The target is BH2256 protein from Halalkalibacterium halodurans.

Target sequence: MKCRWCEVENPINRTMTTYWELPSGLRAIQLKAVPSIYCSHCHIEEVDETILEELEDQLLLVDESAIPDETTYEQLMKMPRRLKRNYFKL

Starting nanobody, numbered sequentially along the chain: QVQLAESGGGLVQPGGSLRLSCSASGGIDDFEMMGWYRQAPGKQRELVASIRIIIPYYTNYADSVKGRFTISRDNVEKRVYLEMNNLKPEDTAVYYCNAFRDRSQYWGQGTQVTVSS

Backbone model:
């Protein structure tokens, strides 16, 4: 695996704590243990694009009021997505 | 010819506050990630805080600064800020603005922060 910024082949998988603005724009949450890629050469640590897409989808689809102010990646990704009653059943 | 410019460093007593600012020639909207790194004498440069400039947005902090430092962006002034509160002598370092775009990274010249009584 190459670092996408310096192209050195030594990035490692880690986890990091991130702060995310929820889709409403009214709250932010602390999300712990998010899978990340760290490059020891350029010192960037970032969330992989696949993980970002999955997180963005989950944050849009869960009931925002059910999300704690602080939680983990694993706990968030296990939360039930709201049934889109207004979008699919009506 | 991207040029990053830091400002806001200085001398402050323990427990004090400073706000660092970073601007870029041509603005910041084209970057993917921006952040603050610091380097104390004889130490390696280390991440302090980072912010994703493009959607989806998130921020990240070094453990040593969590709860005391806040990174943010200003969409009007086209700047990234580092608000540093409850400063400690261990925070003494040269602080560098950093930005990433198009498989390239850019660094500012650095601004000195000294926390001393």
């Amino acid at each position: 695996m190459k670092c996408r910024w310096c192209e050195v082949e030594n990035p490692i998988n880690r986890t990091m704590t991130t702060y995310w603005e929820l889709p409403s724009g009214l709250r932010a949450i602390q999300l712990k243990a998010v899978p990340s890629i760290y490059c020891s050469h350029c010192h960037i640590e970032e969330v992989d694009e696949t993980i970002l897409e999955e997180l963005e989808d989950q944050l849009l689809l869960v009931d925002e009021s059910a999300i704690p102010d602080e939680t983990t990646y694993e706990q968030l990704m296990k939360m039930p997505r709201r049934l889109k009653r207004n979008y699919f059943k009506l | 010819q991207v040029q990053l410019a830091e400002s806001g460093g200085g001398l402050v007593q323990p427990g004090g506050s400073l706000r660092l600012s970073c601007s870029a020639s041509g603005g910041i909207d084209d970057f993917e990630m921006m952040g603050w790194y610091r380097q104390a004498p004889g130490k390696q440069r280390e991440l302090v805080a980072s912010i994703r400039i493009i959607i989806p947005y998130y921020t990240n902090y070094a453990d040593s600064v969590k709860g005391r430092f806040t990174i943010s962006r200003d969409n009007v002034e086209k700047r990234v800020y580092l608000e540093m509160n409850n400063l400690k002598p261990e925070d003494t370092a040269v602080y560098y603005c950093n930005a990433f775009r198009d498989r390239s990274q850019y660094w500012g010249q650095g601004t000195q922060v000294t926390v001393s009584s």

All structures and binding effects described here are inferred by computation, not observed in an experiment.

Round 1 tries P56L/Y58F in the binder's CDR2 loop. Pro56 rests on the target's Trp20 and Leu52, while Tyr58 lies across target Met16, Thr18, Trp20, Val47 and Leu52 and hydrogen-bonds to the Val47 backbone. The modeled complex suggests that the pair greatly loosens binding, so the starting design remains the running best. The variant has no reliable placement on the target. Losing the tyrosine hydroxyl or the proline's stiffness could each be responsible.

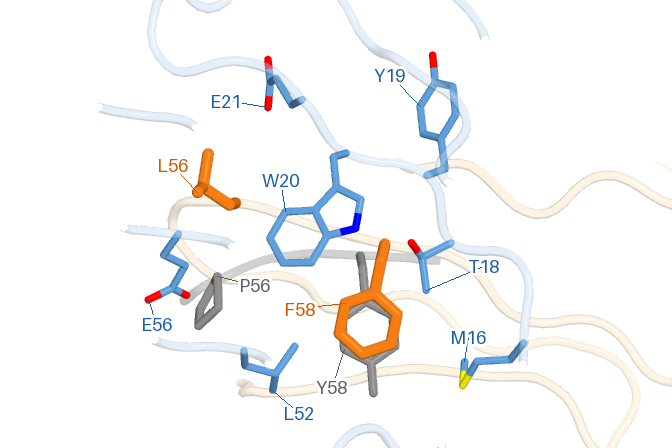
P56L/Y58F near target Trp20, Leu52 and Glu56, with old side chains in gray, new ones in orange and target residues in blue. Here and below, any dashes link polar atoms that lie close in one sampled model; only those that persist from model to model count as bonds in the text.

Round 2, P56W/Y58L, replaces the same two neighbors of target Trp20 and Leu52. This variant is expected to bind far more weakly than the running best. Its position is also uncertain, but moving the aromatic bulk from binder position 58 to 56 may spoil the loop's fit, even though both new residues are hydrophobic.

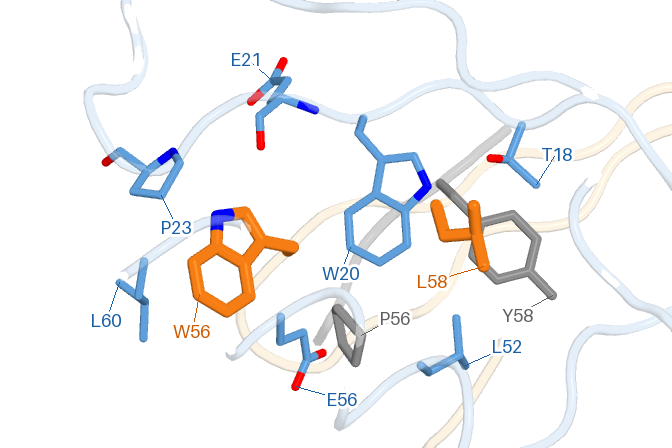
P56W/Y58L beside target Thr18, Trp20, Leu52 and Glu56.

Round 3 brings Y58M/R103F, changing the broadly engaged tyrosine along with CDR3's Arg103, which forms a salt bridge with target Glu7. The variant is one to drop, as it is predicted to bind worse. Met58 still reaches target Thr18, Trp20 and Leu52 but gives up Met16 and Val47, and Phe103 only grazes target Arg4 and Trp5. The binder shifts and finds new contacts at target His43, Ile44 and Glu56, which apparently do not repay the lost hydrogen bond and salt bridge.

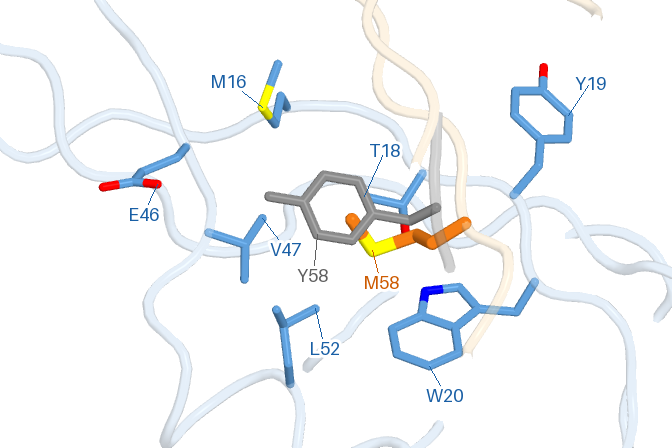
Y58M among target Met16, Thr18, Trp20, Val47 and Leu52.

In round 4, Y58V/S104W pairs another replacement of that tyrosine with a mutation at CDR3's Ser104, which just brushes target Trp5. With both applied, the predicted hold on the target weakens. No dependable arrangement emerges, though a short, branched valine seems unlikely to span the surface that tyrosine covers.

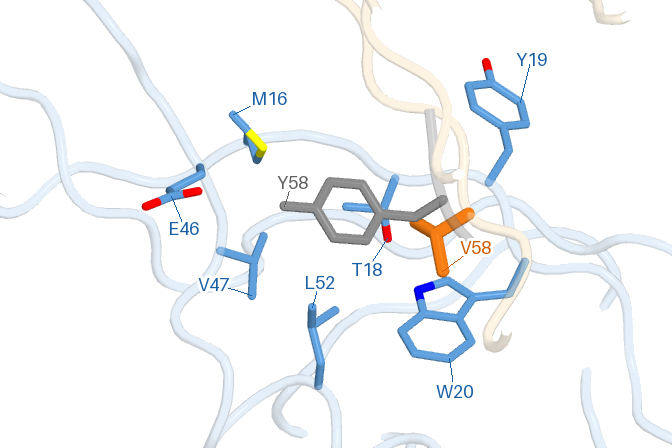
Y58V with target Met16, Thr18, Trp20, Val47 and Leu52.

Round 5 tests R52H/Y57S in CDR2. The binder's Arg52 leans on the target's Leu52, and Tyr57 skims target Tyr19 and Trp20. Predicted binding for this mutant is sharply diminished, and the complex is too uncertain to show new contacts. Arginine's long carbon stem can serve as a hydrophobic surface, and histidine may lack the reach to stand in for it.

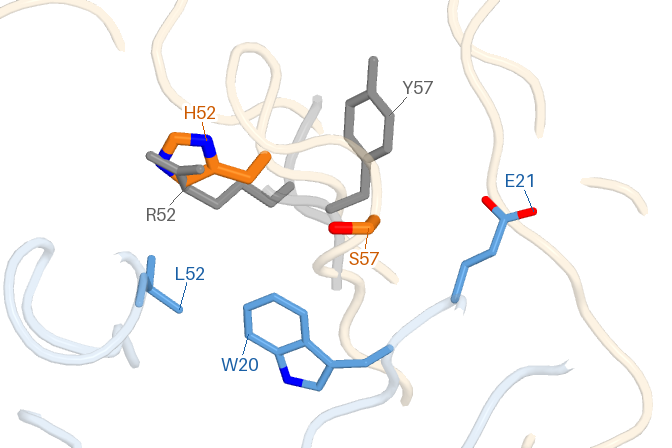
R52H/Y57S near target Trp20, Glu21 and Leu52.

Round 6 makes Y58P/R103K, altering the binder's hydrogen-bond partner for target Val47 and its salt-bridge partner for target Glu7. Modeling points to much looser binding than the running best, with no clear docking position. Lysine keeps the positive charge, so proline is the likelier culprit: it removes the aromatic ring and constrains the backbone right beside binder Thr59, which pairs with a target strand.

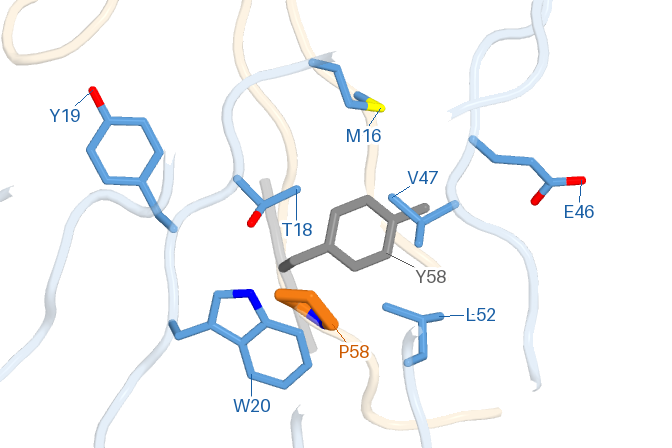
Y58P amid target Met16, Thr18, Tyr19, Trp20 and Val47.

Round 7 combines R52H/T59I. Binder Arg52 contacts target Leu52, and Thr59 makes a backbone-to-backbone hydrogen bond with target Tyr19. The variant is expected to bind far more weakly than the running best and cannot be placed with confidence. Isoleucine could in principle make the same backbone bond, which casts suspicion on R52H, shared with round 5, without isolating it.

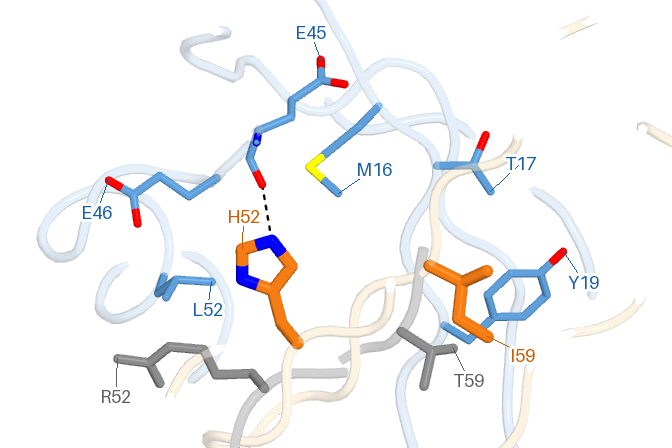
R52H/T59I alongside target Met16, Tyr19, Glu46 and Leu52.

Round 8 introduces E32W/T59Q. In CDR1, Glu32 forms a salt bridge with target Arg4 and touches Trp5, though it also sits near the target's like-charged Glu46. Thr59 supplies the backbone link to target Tyr19. This is another to drop, with worse predicted binding and no trustworthy structure. Tryptophan would remove the repulsion but also the salt bridge, and that may be a poor trade.

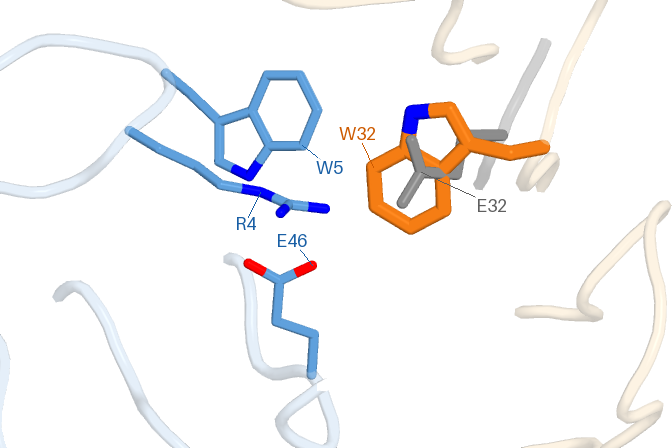
E32W next to target Arg4, Trp5 and Glu46.

Round 9 tries D30S/F100R. Asp30 in CDR1 has no consistent contact with the target, while Phe100 in CDR3 sits against target Trp5 and Ile44. With these mutations, modeled binding should strengthen greatly, and the variant becomes the running best.

Arg100 keeps both of phenylalanine's contacts and adds a salt bridge to target Glu46, while Ser30 stays out of the interface. Elsewhere, binder Tyr57 pairs its backbone with that of target Glu21, Pro56 reaches target Glu56, and Asp102 gains a backbone hydrogen bond with target Arg4, although Glu32 leaves target Trp5. Arginine probably drives the gain, since its stem suits the hydrophobic patch and its tip suits the neighboring acid. Removing Asp30's negative charge may help too.

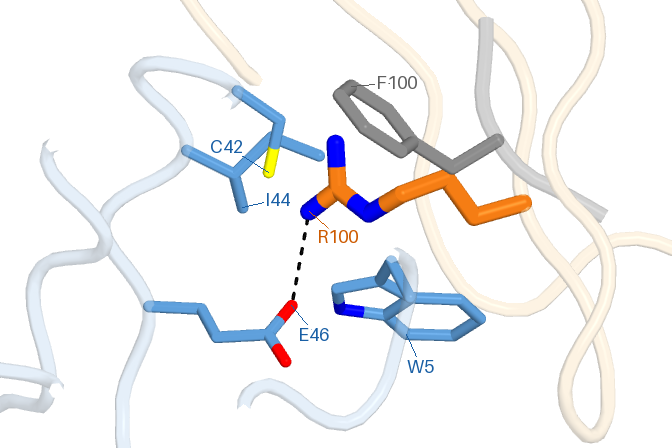
F100R with target Trp5, Cys42, Ile44 and Glu46.

Round 10 adds D102N/S104I to the design now carrying D30S/F100R. Asp102 has that backbone bond with target Arg4, and Ser104 lies at the fringe of target Trp5. The mutant's computed binding is diminished. Both new residues merely brush Trp5, and the binder shifts, picking up contacts at target Trp20, His43 and Ile44. In exchange, Arg52 leaves target Leu52, Pro56 leaves target Glu56, and Tyr57 loses its backbone bond to target Glu21. The cost may therefore come from a CDR3 change unsettling CDR2.

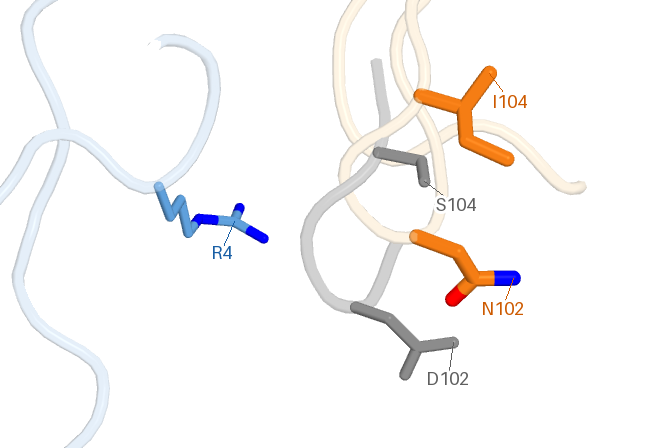
D102N/S104I near target Arg4.

Round 11 applies Y57F/T59R to the binder residues whose backbones pair with target Glu21 and Tyr19, respectively. The modeled complex suggests much looser binding than the running best. Yet both backbone bonds survive, Phe57 still lies against target Glu21, and Arg59 even adds a salt bridge to it. The contacts do not explain this result, a reminder that an extra salt bridge is no guarantee of improvement.

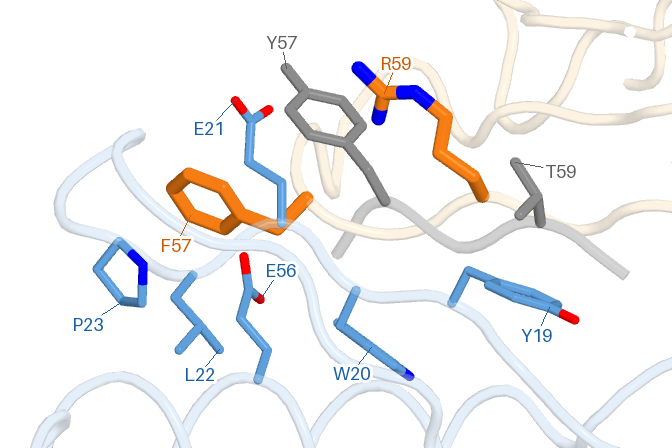
Y57F/T59R along target Tyr19, Trp20 and Glu21.

Round 12 makes R52L/R101N, where binder Arg52 rests on target Leu52 and Arg101 makes only glancing contact with target Trp5. The variant is predicted to show far weaker binding than the running best. It finds no well-defined position. Each mutation removes a positive charge, which could matter against a target surface rich in glutamates.

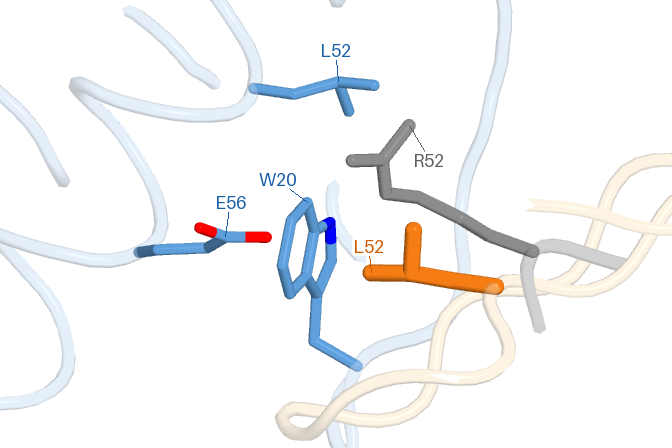
R52L facing target Trp20, Leu52 and Glu56.

Round 13, R52L/S104K, again replaces the arginine beside target Leu52, this time with a lysine added at the edge of target Trp5. It is dropped, with much worse predicted binding and no reliable placement. Net charge is unchanged here, so the loss hints that arginine's shape, or its charge at that particular spot, matters more than the total.

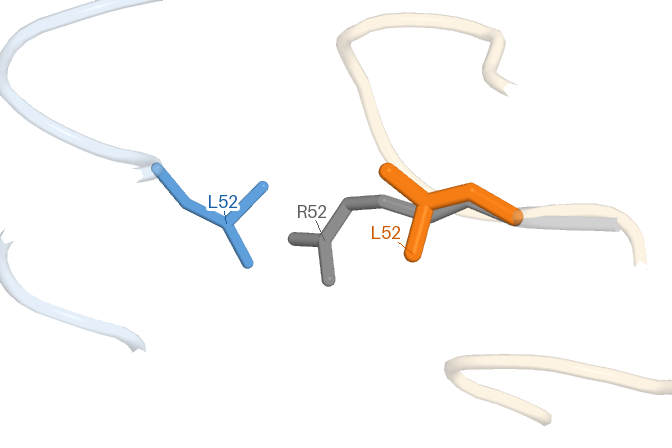
R52L near target Leu52, with the variant laid onto the earlier design's pose.

Round 14 tests I55P/S104D. Ile55 in CDR2 lies against target Glu56, and Ser104 skims target Trp5. When the pair is applied, predicted binding should persist about unchanged, so the running best stays. Pro55 retains only a faint contact with Glu56, and Asp104 is as peripheral as the serine. Isoleucine's contact with this acidic residue seems to be worth little.

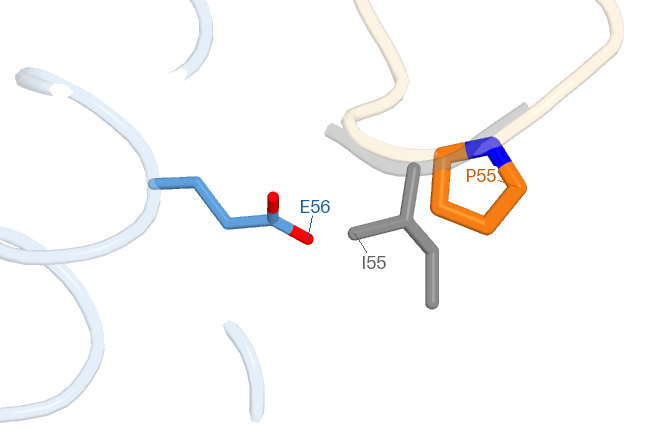
I55P beside target Glu56.

Round 15 brings Y57H/R100D. Tyr57 lies on target Glu21 and bonds to its backbone, while Arg100 engages target Trp5, Ile44 and Glu46. Expected binding for the mutant is greatly diminished. His57 loses the backbone bond, and Asp100, despite a salt bridge to target Arg4, puts a negative charge beside Glu46. Binder Tyr58 also loses target Met16 and its bond to Val47, and Asp102 loses its bond to target Arg4. New links from Arg52 to target Glu49 and Gln105 to target Ile44 do not appear to compensate. Charge reversal is a plausible cause, though Y57H may share the blame.

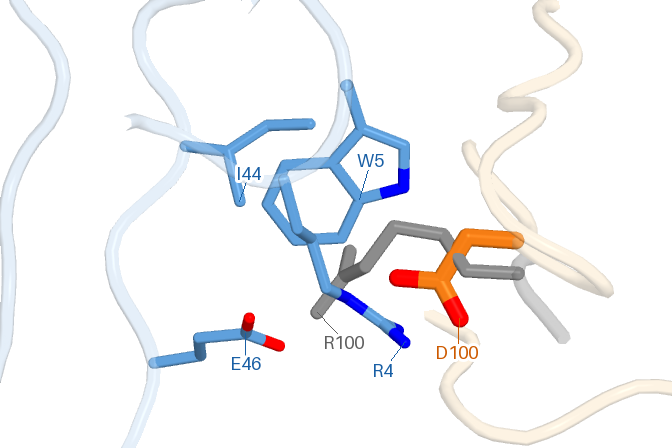
R100D among target Arg4, Trp5, Ile44 and Glu46.

Round 16, E32D/D102E, changes the length of two acids. Glu32 forms a salt bridge with target Arg4 while sitting near target Glu49, and Asp102 has a backbone bond with the same arginine. The variant is set aside, as it is predicted to bind worse. Glu102 makes backbone hydrogen bonds with target Arg4 and Trp5, and binder Gln105 meets Trp5, but Asp32 falls out of steady contact. Aspartate is probably too short to hold the salt bridge.

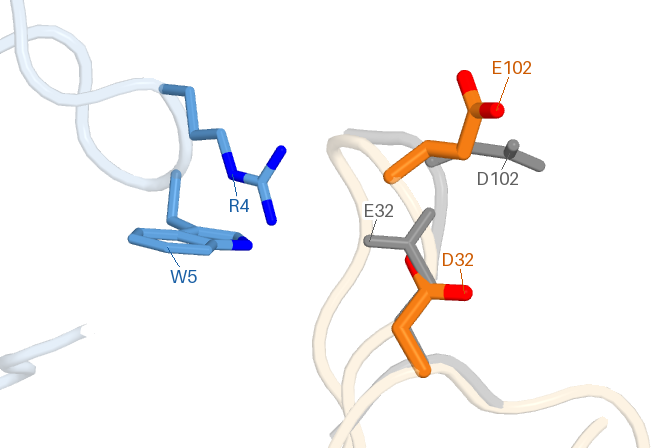
E32D/D102E with target Arg4 and Trp5.

Round 17 tries I55S/S104I, replacing the isoleucine against target Glu56 and the serine at the margin of target Trp5. The modeled complex suggests tighter binding, and the variant becomes the running best. Ser55 now hydrogen-bonds to Glu56, while Ile104 hardly meets Trp5 and binder Asp102 loses its bond to target Arg4. A hydroxyl suits a carboxylate better than a hydrocarbon does, so I55S is the likelier source of the gain, though it is not tested alone.

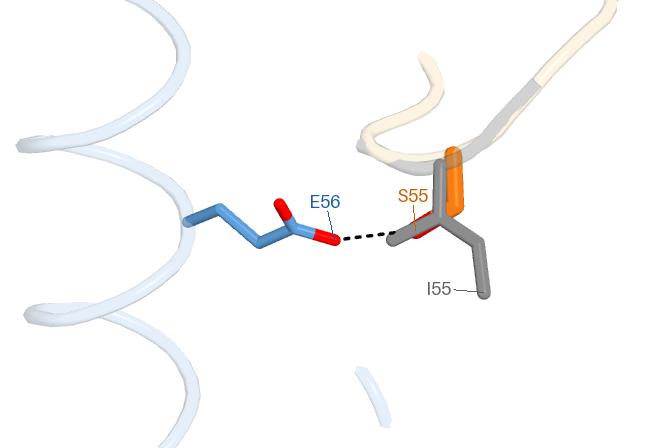
I55S beside target Glu56.

Round 18 adds R52T/Y57R to that design, changing the binder's contact with target Leu52 and its backbone partner for target Glu21. The variant is expected to bind far more weakly than the running best. Thr52 makes no lasting contact, and Arg57 only skims target Tyr19, Trp20 and Glu21. Ser55 also loses its bond to target Glu56, and Tyr58 lets go of target Val47, suggesting that one or both replaced residues help seat the whole loop.

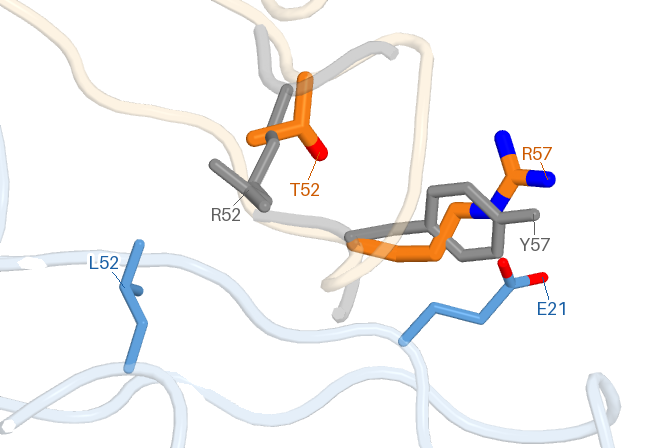
R52T/Y57R near target Glu21 and Leu52.

The best design overall comes from round 17 and carries D30S/I55S/F100R/S104I. It is predicted to bind far better than the starting nanobody, with a confidently modeled interface.

Final sequence: QVQLAESGGGLVQPGGSLRLSCSASGGIDSFEMMGWYRQAPGKQRELVASIRIISPYYTNYADSVKGRFTISRDNVEKRVYLEMNNLKPEDTAVYYCNARRDRIQYWGQGTQVTVSS

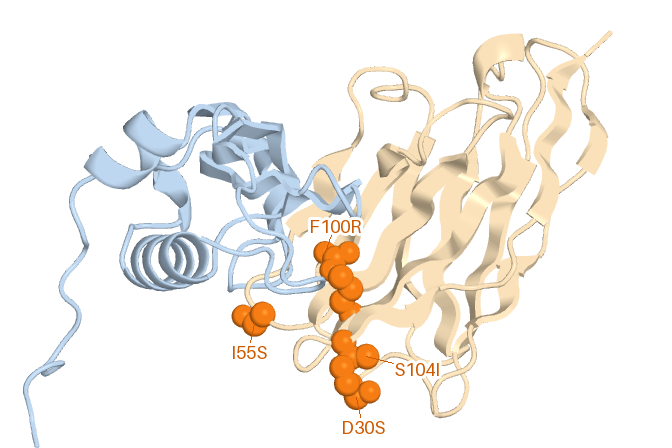
The whole final complex, with the target in pale blue, the binder in pale orange and the side chains of D30S/I55S/F100R/S104I as orange spheres.

Against this target, the predictions favor a binder anchored by CDR2. Tyr58 provides a broad ring for the target's Met16, Thr18, Trp20, Val47 and Leu52, plus a hydrogen bond to the Val47 backbone. Compact Pro56 and long Arg52 complete the cover around target Leu52, while Tyr57 and Thr59 pair their backbones with the target strand at Glu21 and Tyr19. Every variant that alters one of these binder residues fares worse, although mutations always come in pairs, so individual blame is an inference. From the framework, Tyr37 adds contact with target Ile44, Gln44 with target His43, and Asn60 with target Met16 and Thr18.

Around that core, the predictions favor side chains that answer the target's charges: an arginine at binder position 100 that lies over target Trp5 and Ile44 and reaches Glu46, a small hydrogen-bond donor at 55 for target Glu56, and a glutamate at 32 long enough to meet target Arg4. Binder positions 30 and 104 contribute little direct contact. The changes to avoid are an acid at 100, a shorter or bulkier residue at 32, a shorter one at 52, and replacements at 56 through 59, even ones that look conservative or promise an extra salt bridge.